The binder, a nanobody, covers a surface where a helix lies beside the strands of a NIPSNAP domain-containing protein from Bacillales. Hydrophobic patches sit there among charged side chains, and all three of the nanobody's CDR loops reach them. Every structure and outcome here is computed, and none has been confirmed by experiment.

Target: MLYELRIYTIYEGRMDAIQDRFKEHTFRIFTRLGMKVVNFWIDATGQNKLYYVMEFKDMEQRQRLWEQFKNDIEWIQVKRNSEENGGLIVEKIDEYFMNHAEFFRLEN

Starting nanobody: QLQLVESGGGLVQAGGSMRLSCAASGTINGYNMGWHRQAPGKQRELVAKINFEIDEYDDSVKGRFTISRDNTKNTVYLQMNSLKVEDTAVYYCAALLLLDKTKIYWGQGTQVTVSS

Predicted complex (target, then binder):
């Protein structure tokens, strides 16, 4: 499995908008497209940032599913609607690719 | 090693349009693709980068430039509209390896000259 950490830097005043967009639309679109979110965090230090990890089979699947997401008609409309009156939401996205650390295991 | 070849540069009048192409020697699926430019006396700067949720653009080109790709041809494009004299630069295609971000591959560059 390939894991992708995504770090969003959010424009000032837009942290509520991005959280609402994820909660009300983006997570459901991810699920419909087979895009698995492992976990999601909000920055704890007052920065306008959020963090989440996605799980993919490999880099080929990661590229294909993100391309499907970019071209998804529902996503295009959701993004447009969310930015129409308040302006742009996401300033920057950084990504890091990670493997599972085999020494780390959670007990069920 | 991925090799990149830019094409489509040249001379264009201000207000005109131009499309740059970047052909890769292999699959681009493992790379973040982008365009950079270097104007005379300036450092190389990011112009546009493909991101599947947002495409990132330098503020000076937002609304005028569009980055796109064709994975079946391993090609990335930069559509440049409403060109200005300050867009004059050498434009470089760049490929950042997603699994090793210390590796970035550059094309040879293509000259874009915007005349008034």
């Amino acid at each position: 499995m390939l894991y992708e950490l995504r770090i969003y830097t959010i424009y000032e005043g837009r942290m509520d908008a991005i959280q609402d967009r994820f909660k009300e639309h983006t997570f459901r679109i991810f699920t419909r497209l087979g895009m698995k979110v492992v976990n999601f965090w909000i920055d704890a230090t007052g920065q306008n940032k959020l963090y989440y990890v996605m799980e993919f089979k490999d880099m080929e699947q990661r590229q294909r599913l993100w391309e499907q997401f970019k071209n998804d008609i529902e996503w295009i409309q959701v993004k447009r609607n969310s930015e129409e009156n308040g302006g742009l939401i996401v300033e920057k996205i950084d990504e890091y690719f990670m493997n599972h650390a085999e020494f780390f295991r959670l007990e069920n | 090693q991925l090799q990149l070849v830019e094409s489509g540069g040249g001379l264009v009048q201000a207000g005109g349009s131009m499309r740059l192409s970047c052909a890769a020697s292999g699959t681009i699926n493992g790379y973040n693709m982008g365009w950079h430019r270097q104007a005379p006396g300036k450092q190389r700067e990011l112009v546009a980068k493909i991101n599947f949720e947002i495409d990132e653009y330098d503020d000076s080109v937002k609304g005028r430039f569009t980055i796109s790709r064709d994975n079946t041809k391993n090609t990335v494009y930069l559509q440049m509209n409403s060109l200005k004299v300050e867009d004059t630069a050498v434009y470089y295609c760049a490929a950042l390896l997603l699994l090793d971000k210390t590796k970035i591959y550059w094309g040879q560059g293509t000259q874009v000259t915007v005349s008034s």

Residues are numbered sequentially along each chain, with no antibody numbering scheme. Each step mutates the best design so far and is compared with it.

## Step 1

Q: Does Asn29Gln/Tyr31Arg/Phe52Met/Asp55Arg make the binder less effective?

A: Yes, far less effective in the prediction. In CDR2, Phe52 lies against target Gln63, Trp66, Glu67 and Lys70, and Asp55 forms a salt bridge with that lysine. CDR1's Asn29 rests on target Gln63, which Tyr31 grazes. The variant has no reliable pose. Arginine may repel the lysine, but no single mutation can be blamed.

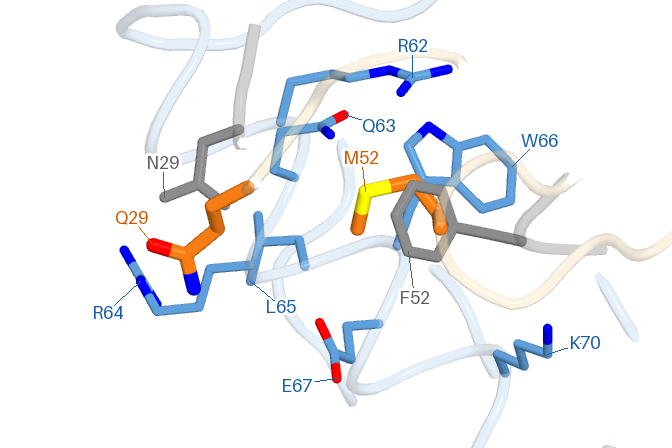
Phe52Met and Asn29Gln overlaid on the earlier pose, with old side chains gray, new ones orange and target residues, including Gln63 and Trp66, blue. In every panel, a dashed line is a polar contact in that particular model; a bond that most other predictions lack is treated as absent in the text.

## Step 2

Q: Does Phe52His/Asp55Tyr tend to improve or spoil binding?

A: It is predicted to spoil it badly. Histidine offers the target helix a smaller, more polar ring, and tyrosine lacks the charge that pairs with target Lys70. Either could matter, though the new contacts cannot be modelled with confidence.

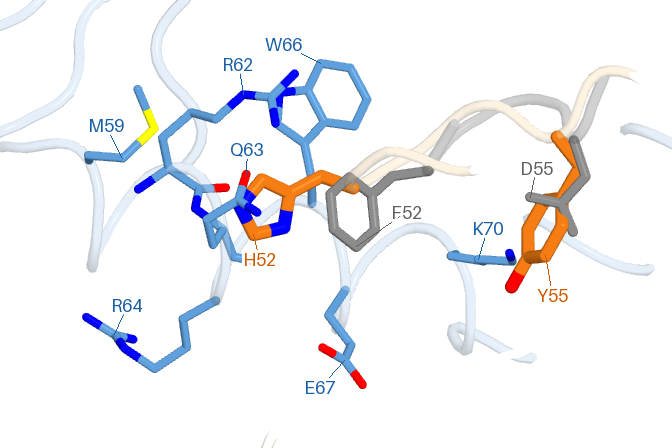
Phe52His/Asp55Tyr overlaid on the earlier pose, near target Trp66, Glu67 and Lys70.

## Step 3

Q: Is complex formation favoured or disfavoured by Glu53Asp/Leu99Tyr?

A: Disfavoured, as computed. Binder Glu53 forms salt bridges with target Arg6 and Arg21 and a hydrogen bond with Tyr8. In CDR3, Leu99 rests on target Met59 and Phe97. The variant's placement is uncertain, but a bulky, polar-tipped tyrosine may suit that hydrophobic patch poorly.

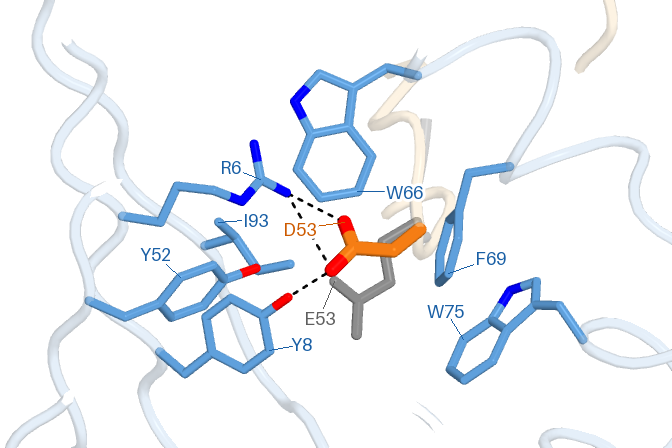
Glu53Asp with target Arg6, Tyr8 and Trp66.

## Step 4

Q: Does Asn51Trp/Leu98Trp render the binder less effective?

A: Yes, predicted binding is much poorer. Binder Asn51 sits against target Ile93, and binder Leu98 against target Met59 and Phe97. Two large indole rings may crowd these sites, although no dependable pose emerges to show it.

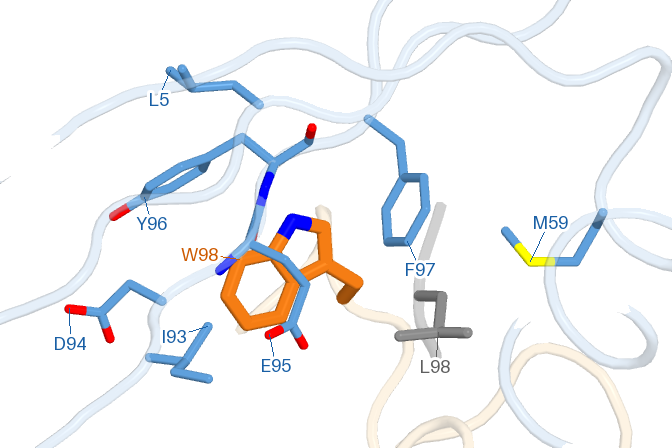
Leu98Trp overlaid on the earlier pose, near target Met59, Glu95 and Phe97.

## Step 5

Q: Would Tyr31Asn/Phe52Glu improve or spoil binding?

A: It seems to do neither in the model, and is not kept. Binder position 31 still only grazes target Gln63. The new Glu52 touches target Trp66 and pairs with Arg6 and Arg62, but comes close to the target's acidic Glu4 and Glu95. Binder Asp55 and Lys101 lose their salt bridges, and Leu99 leaves target Phe97. The gains and losses plausibly cancel.

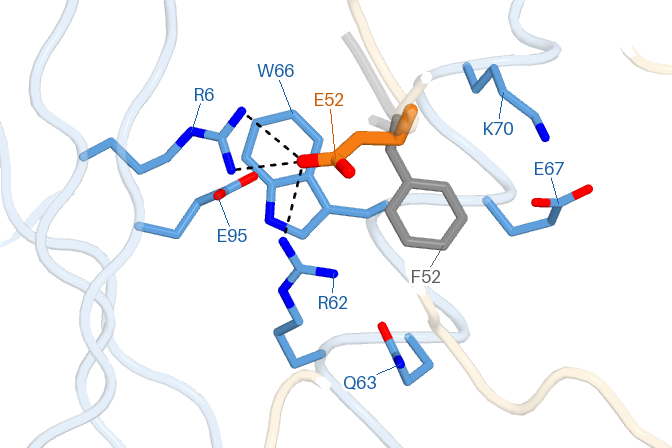
Phe52Glu with target Arg6, Arg62, Trp66 and Glu95.

## Step 6

Q: Is complex formation favoured or disfavoured by Phe52Tyr/Leu98Thr?

A: The prediction disfavours it. Tyrosine adds a hydroxyl beside the target helix, while threonine offers less hydrophobic surface to target Met59 and Phe97. Poorer packing is a reasonable guess, but the new arrangement is unresolved.

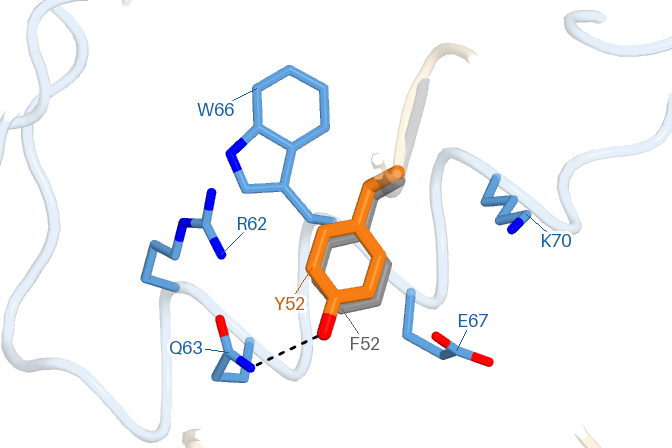
Phe52Tyr with target Gln63, Trp66 and Glu67.

## Step 7

Q: Does Phe52Arg/Ile54Trp leave the binder less effective?

A: Yes, by a wide computed margin. Binder Ile54 nestles against target Val90 and Ile93, where tryptophan may be too large, and Arg52 brings positive charge toward target Lys70. Without a trustworthy pose, both explanations remain inferences.

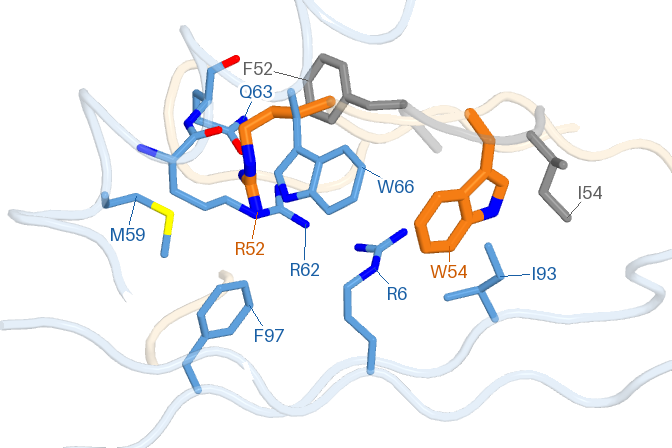
Phe52Arg/Ile54Trp overlaid on the earlier pose, near target Arg6, Trp66 and Ile93.

## Step 8

Q: Does Asn29Ser/Ile54Ala/Leu96Tyr/Ile104Thr tend to help or harm binding?

A: Neither, by prediction, so the starting design stays. Binder Ser29 makes a backbone hydrogen bond to target Gln63. Ala54 keeps target Val90, but both it and binder Glu53 lose target Ile93, while binder Lys101 gains contact with target Tyr96. Binder positions 96 and 104 make no lasting contact before or after. A large side chain at 54 appears dispensable here.

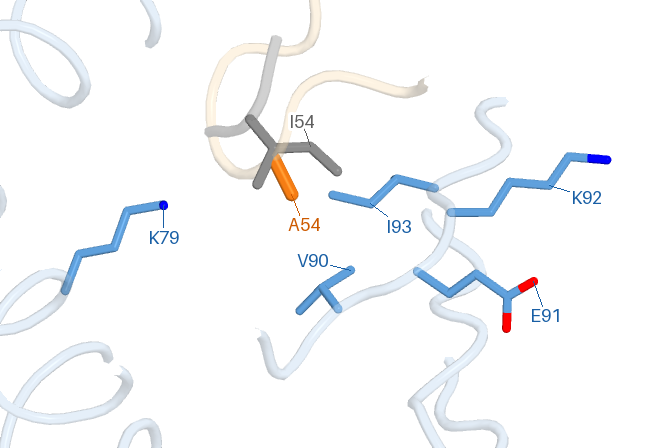
Ile54Ala with target Val90 and Ile93.

## Step 9

Q: Is the complex favoured or disfavoured by Asn32Ile/Asn51Pro/Glu56Asp/Leu99Phe?

A: Strongly disfavoured in the model, which settles on no clear pose. Isoleucine cannot replace binder Asn32's hydrogen bond to target Glu95, and the shorter Asp56 may miss the backbone of target Ile93, which Glu56 reaches. Proline could also distort CDR2, and phenylalanine could crowd target Met59 and Phe97.

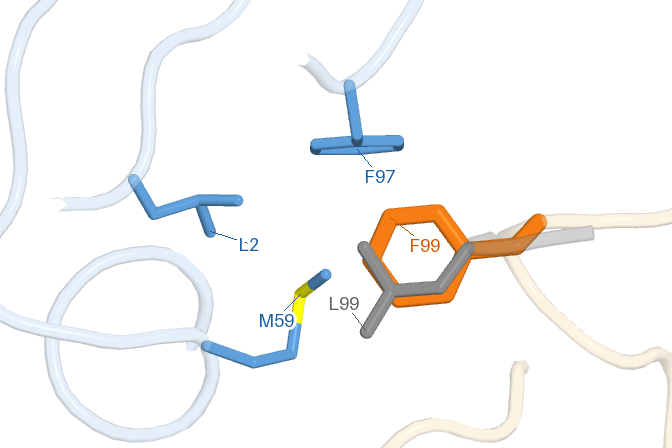
Leu99Phe with target Leu2, Met59 and Phe97.

## Step 10

Q: Does Asn51Leu/Phe52Trp/Leu98Trp/Leu99Met make the binder less effective?

A: Yes, it is expected to bind far less well. These mutations reshape the side chains facing target Ile93, the helix and the Met59 and Phe97 patch all at once. Their new contacts are uncertain, but the result suggests that hydrophobicity cannot substitute for fit.

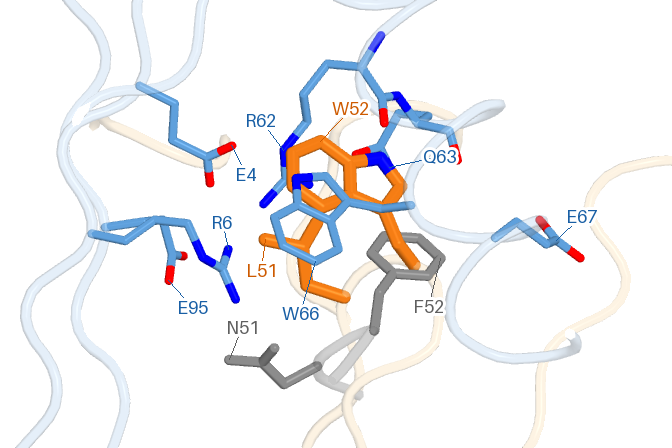
Phe52Trp and Asn51Leu overlaid on the earlier pose, near target Arg6, Gln63 and Trp66.

## Step 11

Q: Would Phe52Ile/Ile54Gln/Asp55Trp/Leu99Glu improve or spoil binding?

A: It spoils predicted binding severely. The binder gives up its charged partner for target Lys70 and puts a carboxylate where Leu99 meets target Met59 and Phe97. Burying an unpaired charge is generally costly, though no firm pose confirms that this happens.

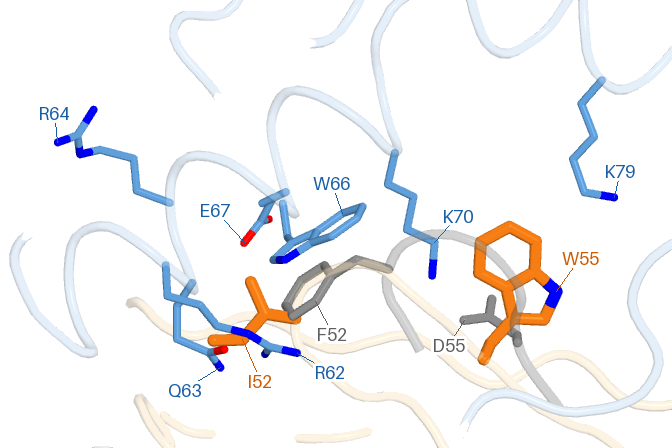
Phe52Ile and Asp55Trp overlaid on the earlier pose, near target Trp66, Glu67 and Lys70.

## Step 12

Q: Is complex formation favoured or disfavoured by Asn29Gln/Glu56Arg?

A: Heavily disfavoured, as modelled. Glutamine lengthens the side chain resting on target Gln63, and arginine replaces the acid that hydrogen-bonds to the backbone of target Ile93. Losing that bond may hurt, but the variant cannot be placed reliably, and Asn29Gln also features in the loss at step 1.

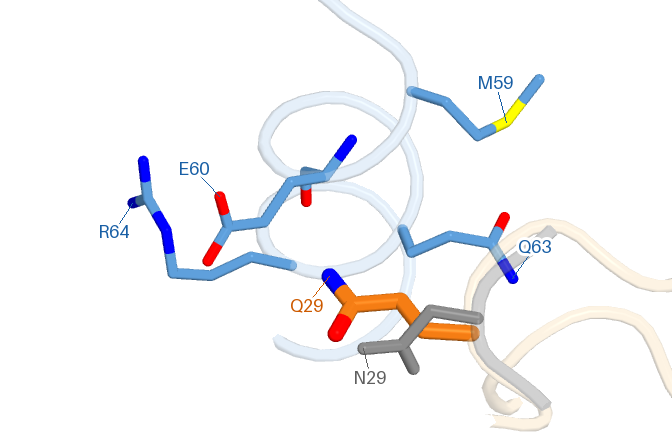
Asn29Gln overlaid on the earlier pose, near target Met59 and Gln63.

## Step 13

Q: Does Asn51Gly/Glu53Asp/Ile54Asn/Leu96Tyr render the binder less effective?

A: No, it is predicted to be more effective, and becomes the best design so far. Asp53 keeps the salt bridge to target Arg6 and now leans on Trp66, giving up Arg21, Tyr8 and its other neighbours. Gly51 leaves target Ile93 and skims Lys70, Asn54 retains target Ile93 but not Val90, and binder Tyr96 makes no steady contact.

Binder Phe52 also loses target Trp66 and Glu67, and Asp55 loses its salt bridge, so contacts alone do not explain the gain. Glycine may let CDR2 settle differently. Since Glu53Asp also appears in step 3, its companions seem to matter.

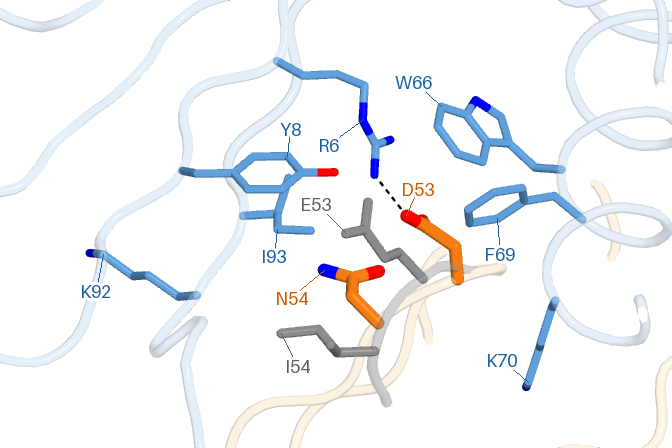
Glu53Asp and Ile54Asn with target Arg6, Trp66 and Ile93.

## Step 14

Q: Does Gly30Leu/Asp53Glu/Asn54Ala/Leu97Asn tend to improve or spoil binding?

A: It tends to spoil it in the prediction, and is dropped. Glu53 adds a salt bridge to target Arg62 but nears the acidic Glu4 and Glu95. Ala54 loses target Ile93, binder Leu98 loses target Phe97, and binder Asn32 and Lys62 lose hydrogen bonds. These costs apparently outweigh Leu30's new contact with target Met59 and the bonds that Gly51 and Asp55 gain to target Lys70. Binder position 97 stays off the target.

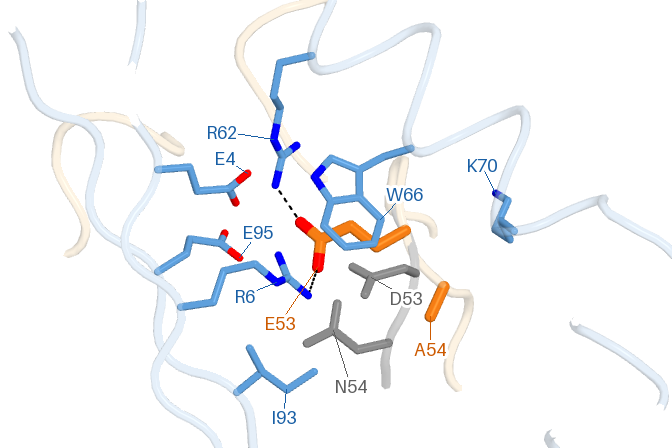
Asp53Glu and Asn54Ala with target Glu4, Arg6, Arg62 and Glu95.

## Step 15

Q: Is complex formation favoured or disfavoured by Gly30Asn/Leu97Pro?

A: Strongly favoured, as computed, and both mutations are carried forward. Asn30 only brushes target Met59 and Gln63, and Pro97, like the leucine, has no steady contact. Elsewhere, binder Gly51 gains a backbone hydrogen bond to target Lys70, and Phe52 settles against target Glu67, bonding backbone to backbone. Binder Asn32 and Lys62 lose hydrogen bonds to target Glu95 and Tyr11. Removing a glycine and adding a proline may stiffen the loops in a useful shape, though neither mutation is tested alone.

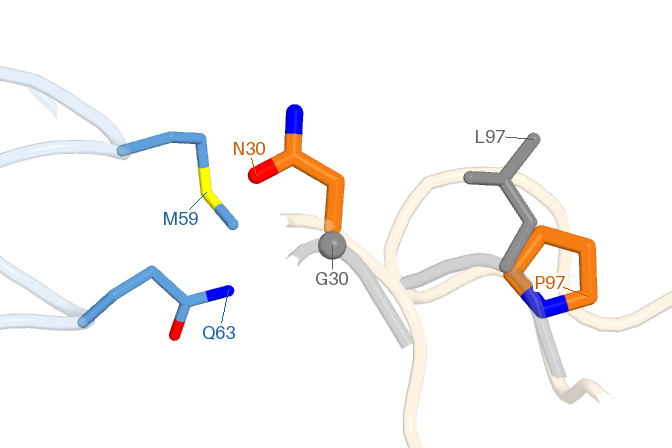
Gly30Asn/Leu97Pro with target Met59 and Gln63.

## Step 16

Q: Does Asn30His/Phe52His/Asp53Tyr/Asn54Gln make the binder less effective?

A: Yes, modelled binding falls sharply. Tyr53 lies among target Trp66, Phe69, Trp75 and Ile93 but forfeits the salt bridge to Arg6. His52 hydrogen-bonds to target Gln63 but loses Glu67. His30 presses on target Met59 and Gln63, Gln54 reaches target Val90, and binder Asn32 and Lys62 regain their hydrogen bonds. The added contacts seemingly cannot repay the lost charge pair and backbone bond.

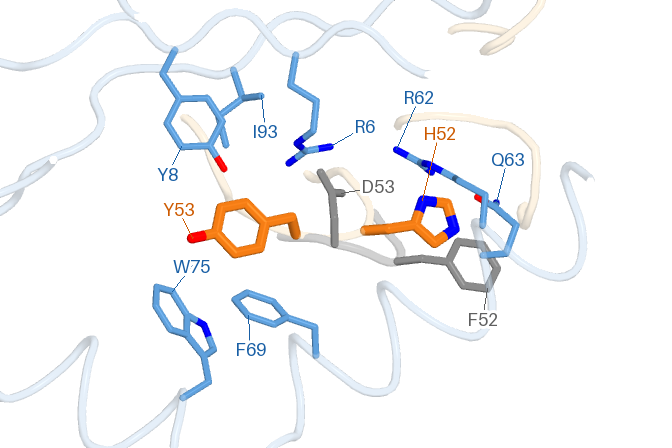
Asp53Tyr and Phe52His with target Arg6, Gln63, Phe69 and Trp75.

## What the target wants

The best design overall comes from step 15. It carries Gly30Asn/Asn51Gly/Glu53Asp/Ile54Asn/Leu96Tyr/Leu97Pro and is predicted to bind far better than the start, with a confidently modelled interface.

Final nanobody: QLQLVESGGGLVQAGGSMRLSCAASGTINNYNMGWHRQAPGKQRELVAKIGFDNDEYDDSVKGRFTISRDNTKNTVYLQMNSLKVEDTAVYYCAAYPLLDKTKIYWGQGTQVTVSS

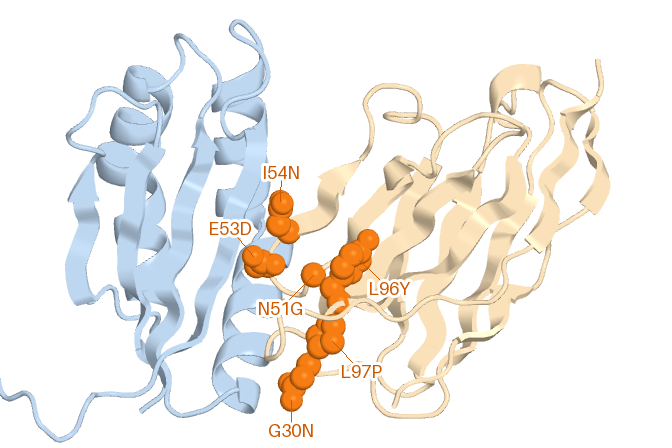
The whole final complex, with the target pale blue, the binder pale orange and side chains that differ from the start as orange spheres.

Along the target helix, the predictions favour backbone hydrogen bonds from binder Asn29, Gly51 and Phe52 to target Gln63, Lys70 and Glu67, respectively. They also favour matched charges: a short acid at binder 53 for target Arg6, despite nearby Glu95, an acid at 55 for target Lys70, and lysine at 101 for target Glu95. Leucines at binder 98 and 99 cover target Met59 and Phe97. Loop shape appears to count too, since Asn30 and Pro97 together help greatly with little contact of their own.

The predictions argue against bulkier or polar replacements for those leucines, and against removing the acids at binder 53, 55 or 56. Phenylalanine is the safest choice at 52, where only a variant carrying glutamate holds level. Because mutations always come in groups, each of these single-position preferences remains an inference.